# Shaping a minibinder against a TetR/AcrR ligand-binding domain

The starting design is a 63-residue, three-helix minibinder. Its target is the C-terminal ligand-binding domain of a TetR/AcrR family transcriptional regulator from an unclassified Nostoc. Every structure and outcome here is computed rather than measured.

Target: MMHGVVYLVTNPDNPSSCLVAQSLLACADPDDPLHQELVERRAADELAIRDRFERAVSEGDLPPDADPTALARFVLTVNFGLSGQAASGASRTELLQVVQTALKACPILD

Starting design: SNSDDIRELRKRLFELIDQLENPRNFIAALIIGQAALLEREDMSDDEIYEKVKKAVEKMKKEE

Co-folded model of the target and the binder:
Amino acid sequence: MMHGVVYLVTNPDNPSSCLVAQSLLACADPDDPLHQELVERRAADELAIRDRFERAVSEGDLPPDADPTALARFVLTVNFGLSGQAASGASRTELLQVVQTALKACPILD
Amino acid sequence: SNSDDIRELRKRLFELIDQLENPRNFIAALIIGQAALLEREDMSDDEIYEKVKKAVEKMKKEE
């Protein structure tokens, strides 16, 4: 699964904290070529995850009224937030607390 | 590491995670996989892969 924010944060050729701030700004600036790359990567990831959930609906592993697009966006939003928290210095323990909370909040996990 | 290496690691992780049939497990593994990728500065790509593989294998046994 391609995650553009993690790629930018972990690139060893970039300054550490300054690059993280610029990556967040590039996500907001539509004229930056990096913004366009991140948009395309997010869209490709969303489609792959959505297709897997659509398959789950068709196979009876999710109810027929499940929303595969919304579920895919939920996962990606959590993963982008984890990247931002890590870049801001969150510990492994703090990130795991976010993971646990996200899994409890997702409707299909009930 | 360079962009080609992380792309290959992400592809390998997705192949592991895609084996999960249960949607709850699939979502959990995607989020766990992202958390593991964030450890790349402290762990090698092979160590990250094995960590996620163990999690996926445990989830598969419970399916």
């Amino acid at each position: 699964m391609m995650h553009g924010v993690v790629y930018l944060v972990t690139n060893p050729d970039n300054p550490s904290s300054c690059l993280v701030a610029q990556s967040l700004l590039a996500c907001a600036d539509p004229d930056d070529p990096l913004h366009q790359e991140l948009v395309e990567r997010r869209a490709a990831d969303e489609l792959a995850i959505r297709d897997r959930f659509e398959r789950a609906v068709s196979e009876g592993d999710l109810p027929p009224d499940a929303d595969p697009t919304a579920l895919a966006r939920f996962v990606l939003t959590v993963n982008f937030g984890l990247s931002g928290q890590a870049a801001s210095g969150a510990s492994r323990t703090e990130l795991l607390q976010v993971v646990q909370t996200a899994l409890k909040a997702c409707p299909i996990l009930d | 590491s360079n962009s080609d290496d992380i792309r290959e690691l992400r592809k390998r992780l997705f192949e592991l995670i895609d084996q999960l049939e249960n949607p709850r497990n699939f979502i959990a593994a995607l989020i766990i996989g992202q958390a593991a990728l964030l450890e790349r500065e402290d762990m090698s790509d092979d160590e990250i892969y094995e960590k996620v593989k163990k999690a996926v294998e445990k989830m598969k046994k419970e399916e």

The binder's second helix lays F26, I27, L30, I31 and L38 along a largely hydrophobic target surface that includes F53, V75, V78 and L82. At the edges, binder D18 pairs with target R52 and R55, and binder E39 with target R92. Each trial mutates the running best, initially this design.

## Trial 1: I6W and R24I

Would I6W with R24I make the binder better?

Result: Probably not; predicted binding is worse. Binder I6, in the first helix, only grazes the target, while R24 rests against target L109 and hydrogen-bonds to its backbone. Isoleucine cannot make that side-chain bond, but the variant has no reliable pose to show which mutation matters.

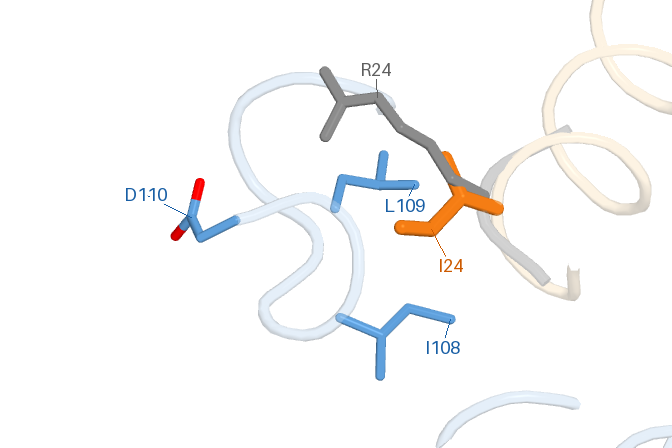
R24I laid onto the earlier pose near target I108, L109 and D110, with the old side chain gray, the new one orange and target residues blue. Throughout, dashed lines are the polar contacts of just the one model drawn; the description keeps to bonds found in a majority of the models.

## Trial 2: I6W and E39D

Say we introduce I6W and E39D. Gain, loss or no real change?

Result: A predicted loss, with no dependable pose. Aspartate keeps binder E39's charge but may be too short to reach target R92. Bulky W6, common to both trials so far, is also a suspect.

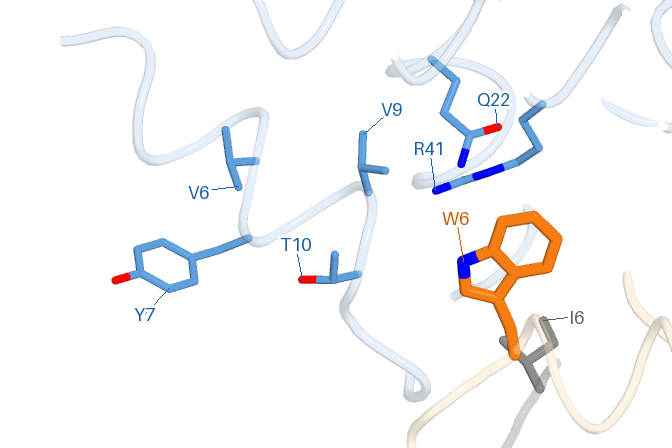
I6W with target V6, Y7, V9 and T10.

## Trial 3: E21K and A35V

With E21K and A35V, would the binder hold on more firmly?

Result: Yes, far more firmly by prediction, and this becomes the running best. In the binder's loop, E21 offers a backbone hydrogen bond to target R52; K21 forms a salt bridge with target D61. On the second helix, A35 has no steady contact, whereas the larger V35 reaches target L95 and L96.

The pose shifts too, pairing binder R10 with target D45 and binder R24 with target D110. Matched charge and added hydrophobic contact may both contribute.

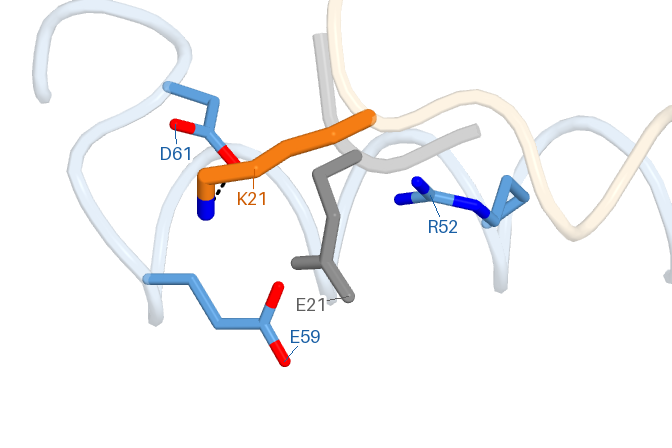
E21K with target R52, E59 and D61.

## Trial 4: N2F and R10H

Tighter or looser after N2F and R10H?

Result: Much looser, as modelled. Binder F2 finds target L34 where asparagine had no lasting contact, but the shorter, mostly neutral H10 loses arginine's salt bridge to target D45. That loss plausibly outweighs the new contact.

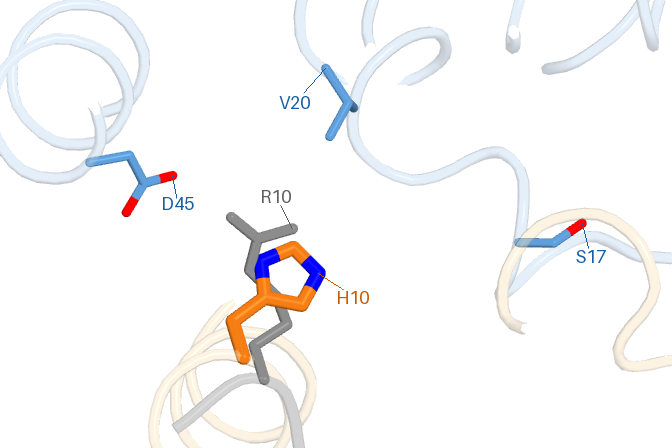
R10H with target S17, V20 and D45.

## Trial 5: D18Y and Q34L

Should we worry that D18Y and Q34L might wreck binding?

Result: Yes, binding is predicted to worsen sharply, and no credible pose emerges. Tyrosine removes the charge that binder D18 presents to target R52 and R55. Leucine removes the amide through which binder Q34 bonds to target N79's backbone. Either could be responsible.

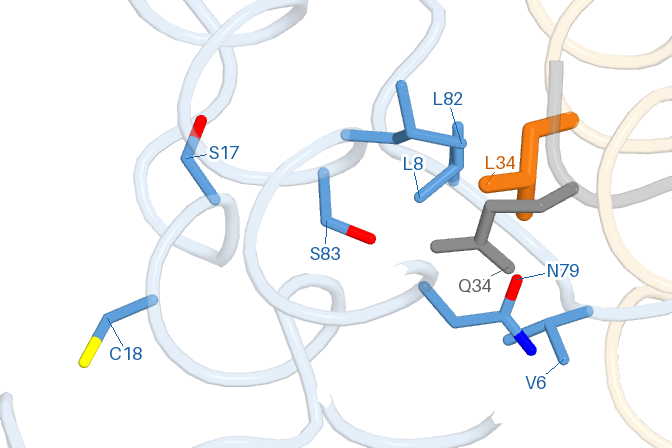
Q34L with target N79, L82 and S83.

## Trial 6: R24E and I31K

Is the R24E, I31K variant worth synthesizing for tighter binding?

Result: No, it is expected to bind far worse, and its placement is uncertain. Binder position 24 turns negative beside its former partner, target D110. Lysine brings charge to where binder I31 nestles against target V78 and V99, probably a costly place to bury it.

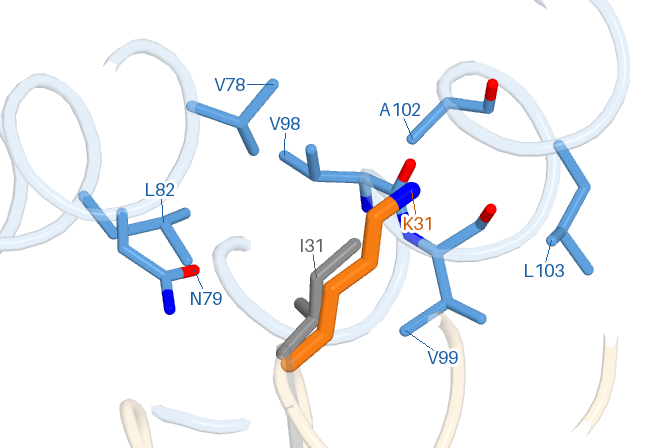
I31K laid onto the earlier pose near target V78, V99 and A102.

## Trial 7: R7E and I31L

Would R7E with I31L improve the binder?

Result: Probably not; predicted binding looks unchanged. Binder E7 escapes arginine's repulsion from target R41 but gives up its salt bridge to target E37. Binder L31 meets target V78 and V99 just as isoleucine does, suggesting that either hydrophobic shape fits.

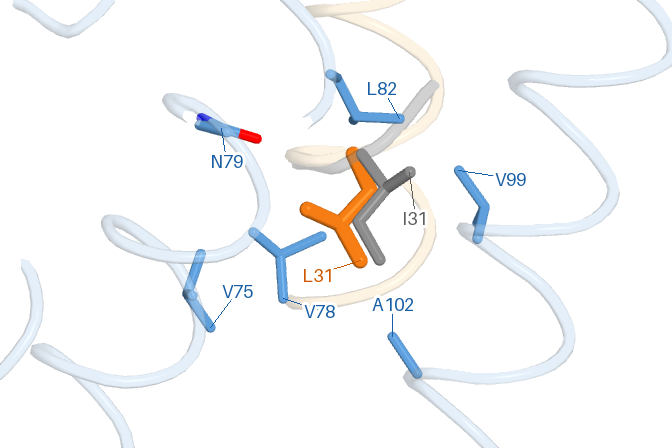
I31L with target V75, V78 and V99.

## Trial 8: I27M and I31M

Suppose we make I27M and I31M. Gain, loss or neither?

Result: A predicted gain, making this the running best. Binder M27 keeps isoleucine's contacts with target F53, V75, L103 and L109 and adds L71, F74 and C106. Binder M31 keeps target V78 and V99 and adds F74, V75 and A102. Long, flexible methionines seem to fill this hydrophobic surface more fully, though their individual shares are unknown.

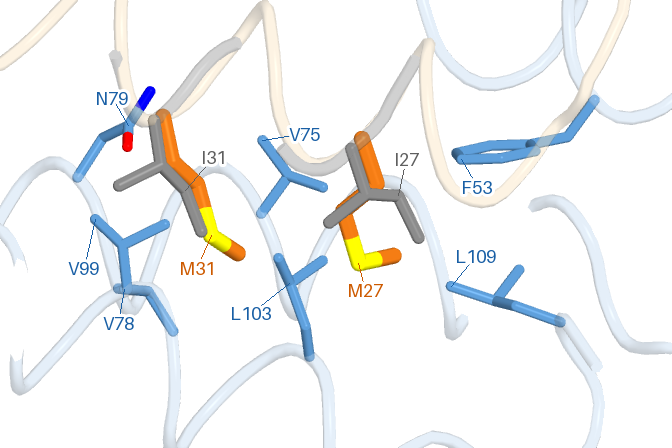
I27M and I31M with target F53, V75, V78, V99 and L103.

## Trial 9: K51E and K58E

Would K51E and K58E give a firmer hold?

Result: No, the computed hold is about the same. In the binder's third helix, E51 turns repulsion from target R92 into a salt bridge, while position 58 stays clear of the target. An exposed ion pair may gain little in competition with water.

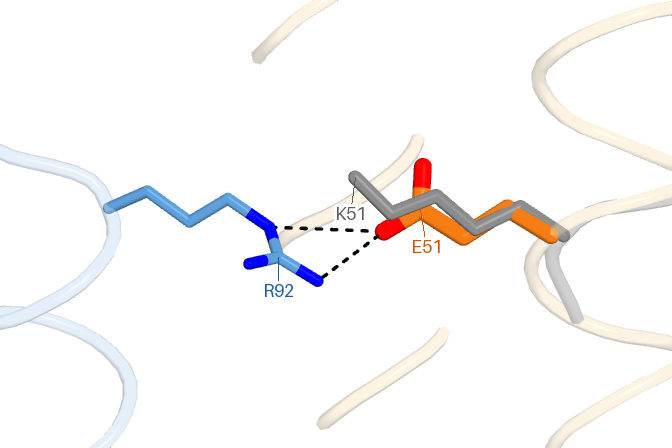
K51E with target R92.

## Trial 10: R7E and A36L

Do R7E and A36L tighten or loosen binding?

Result: Neither, by prediction. Binder E7 now pairs with target R41 in place of arginine's partner, E37, apparently an even trade. Binder L36 merely brushes target R92, where alanine had no steady contact.

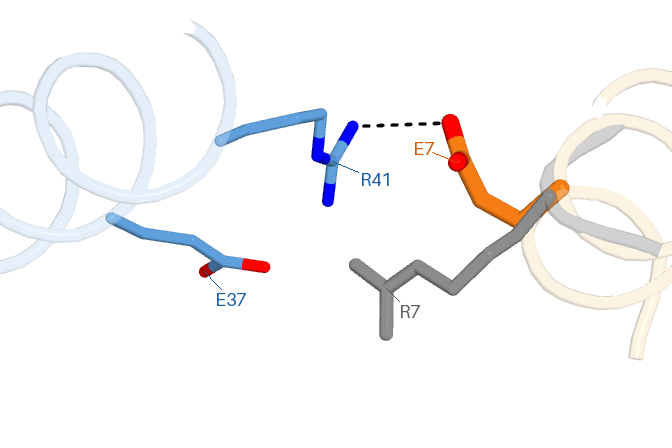
R7E with target E37 and R41.

## Trial 11: L20N and M27L

Are L20N and M27L cause for concern?

Result: Yes, predicted binding falls steeply. Binder L27 loses methionine's reach to target L71, F74 and C106, and binder M31 slips away from target F74 and V75. Binder N20 keeps the backbone bond to target R52, but losing leucine might also unsettle the loop.

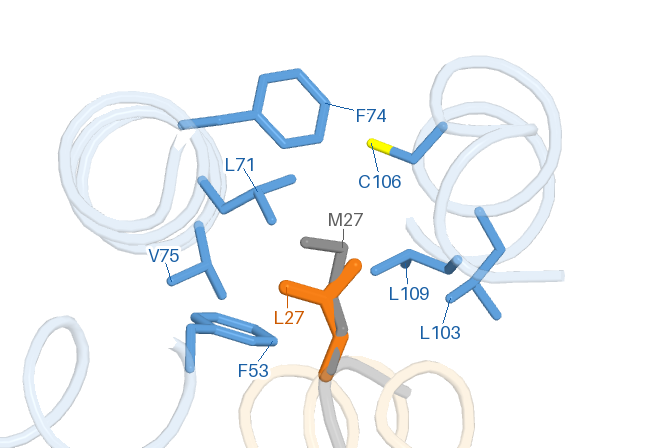
M27L with target F53, L71, F74 and C106.

## Trial 12: M27V and L30W

Is a variant with M27V and L30W worth making?

Result: No, it is predicted to bind worse. The short binder V27 also misses target L71, F74 and C106. Binder W30 keeps target I49 and V75 and adds D45, but loses a backbone bond to N79. Bulk here apparently does not make up for reach at position 27.

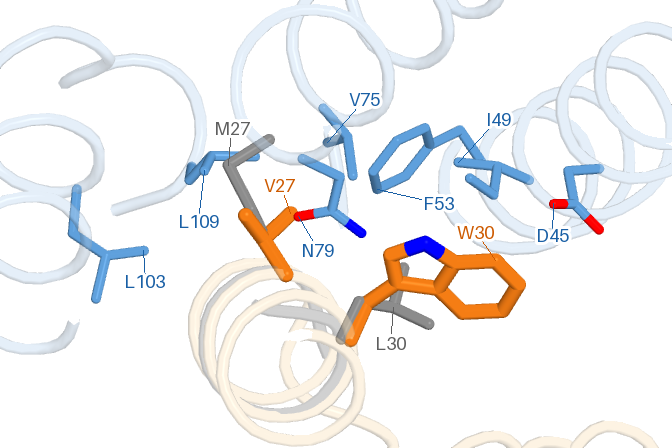
M27V and L30W with target D45, I49, F53 and V75.

## Trial 13: P23E and R40Q

Would P23E with R40Q make a better binder?

Result: Probably not; modelled binding is worse. Binder P23 fits against target F53, D61 and L62. Glutamate gains a salt bridge to target R52 but puts negative charge beside D61, whose pairing with binder K21 disappears. Binder position 40 has no steady contact either way, so P23E is the likelier cause.

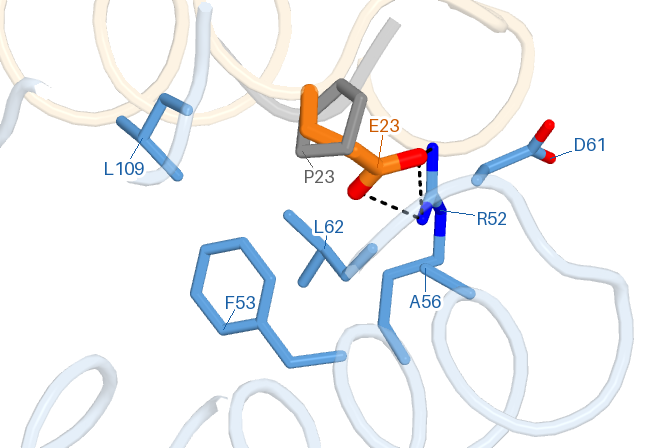
P23E with target R52, F53, D61 and L62.

## Trial 14: L30F and Q34N

Say we introduce L30F and Q34N. Does binding gain, lose or hold level?

Result: A predicted loss. Binder F30 still touches target I49 and V75 but drops the backbone bond to N79. The shorter binder N34 bonds to target N79's backbone but loses glutamine's contacts with L82 and S83. Binder M31 also leaves target F74, so the changed shapes may disturb the helix's fit.

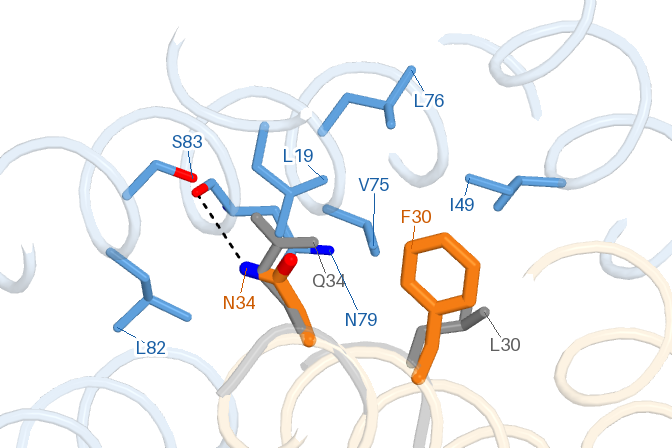
Q34N and L30F with target I49, V75, N79, L82 and S83.

## Trial 15: D18E and A28I

With D18E and A28I, would the grip be firmer?

Result: No, about as firm as before in the model. Binder E18 exchanges the salt bridges to target R52 and R55 for a backbone bond to R52, hinting that those bridges are dispensable. Binder I28 touches target L103, as alanine already does.

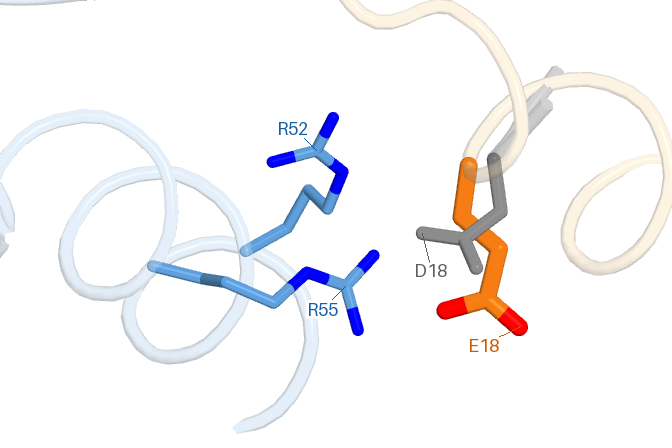
D18E with target R52 and R55.

## Trial 16: L20F and E39R

Tighter or looser with L20F and E39R?

Result: Far looser, by prediction. Binder R39 forfeits glutamate's salt bridge to target R92, bonding instead to the backbone of target A86 and A90, and the pose shifts. The charge reversal is a plausible cause. Binder F20 keeps its backbone bond to target R52, though its bulk could also matter.

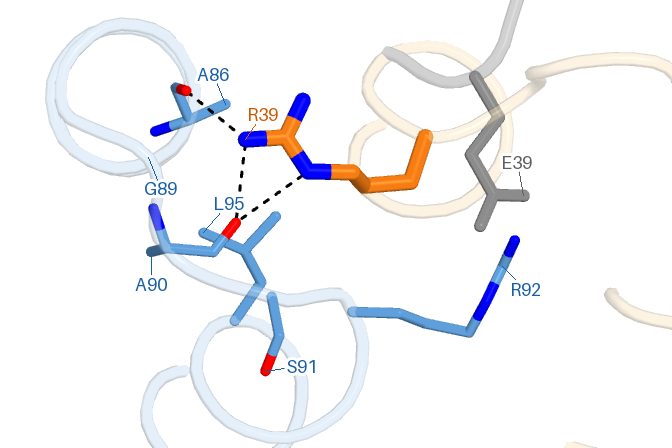
E39R with target A86, A90 and R92.

## Trial 17: N2P and K51E

Might N2P and K51E damage binding?

Result: No, predicted binding is essentially unaffected. Binder P2 loses only a glancing touch on target N14. Binder E51 removes the like charge near target R92, this time without forming a bridge. Both positions appear peripheral.

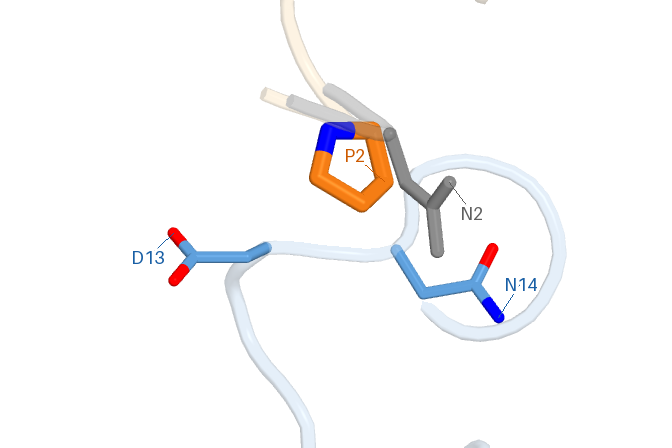
N2P with target D13 and N14.

## Trial 18: M31R and E39K

Is the M31R, E39K variant worth synthesizing?

Result: No, it is expected to bind far worse and has no trustworthy pose. Arginine puts charge where binder M31 lies among target F74, V75 and V78, while binder K39 would face the like charge of target R92. Both changes could hurt.

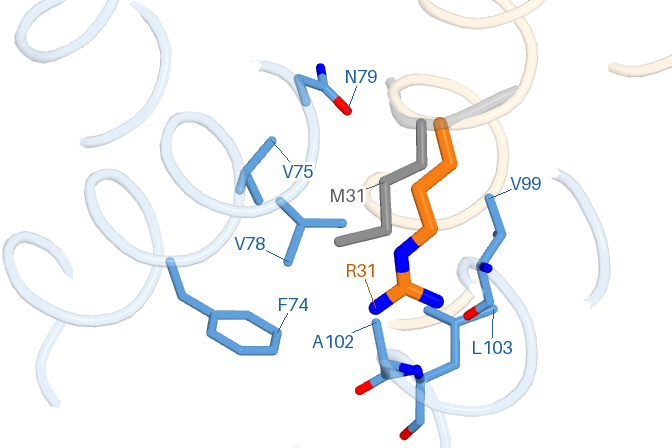
M31R laid onto the earlier pose near target F74, V75, V78 and V99.

## What this target wants

The overall best comes from trial 8 and carries E21K, I27M, I31M and A35V. Its interface is confidently modelled, and its predicted binding is far better than the starting design's.

Final design: SNSDDIRELRKRLFELIDQLKNPRNFMAALMIGQVALLEREDMSDDEIYEKVKKAVEKMKKEE

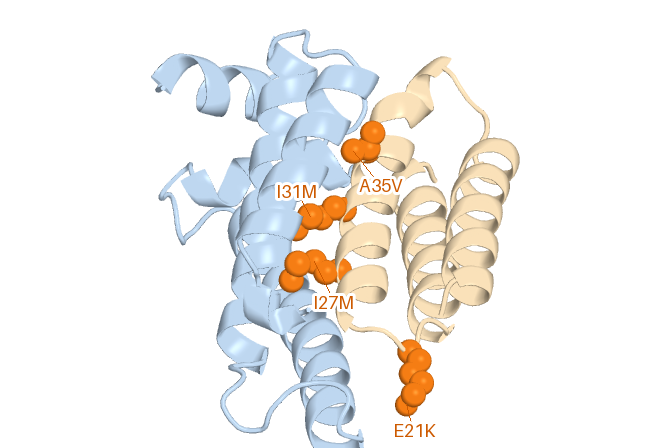
The final complex, with the target pale blue, the binder pale orange and side chains that differ from the start as orange spheres.

The predictions favor a hydrophobic face on the binder's second helix: long, flexible methionines at 27 and 31 reaching target F74, leucine at 30, and valine at 35, supported by P23, F26 and L38. Binder Q34 supplies a polar side chain long enough to reach target S83.

Around that core, they favor positive binder residues at 10 and 21, facing target D45 and D61, and glutamate at 39, facing target R92. Charge changes at binder positions 7 and 51 appear to buy little.

Because mutations come in pairs, the warnings are inferences. The predictions argue against charge at binder position 31, shorter side chains at 27 or 34, aromatics at 6 or 30, acids at 23 or 24, positive charge at 39, and replacing L20 or R24 without good reason.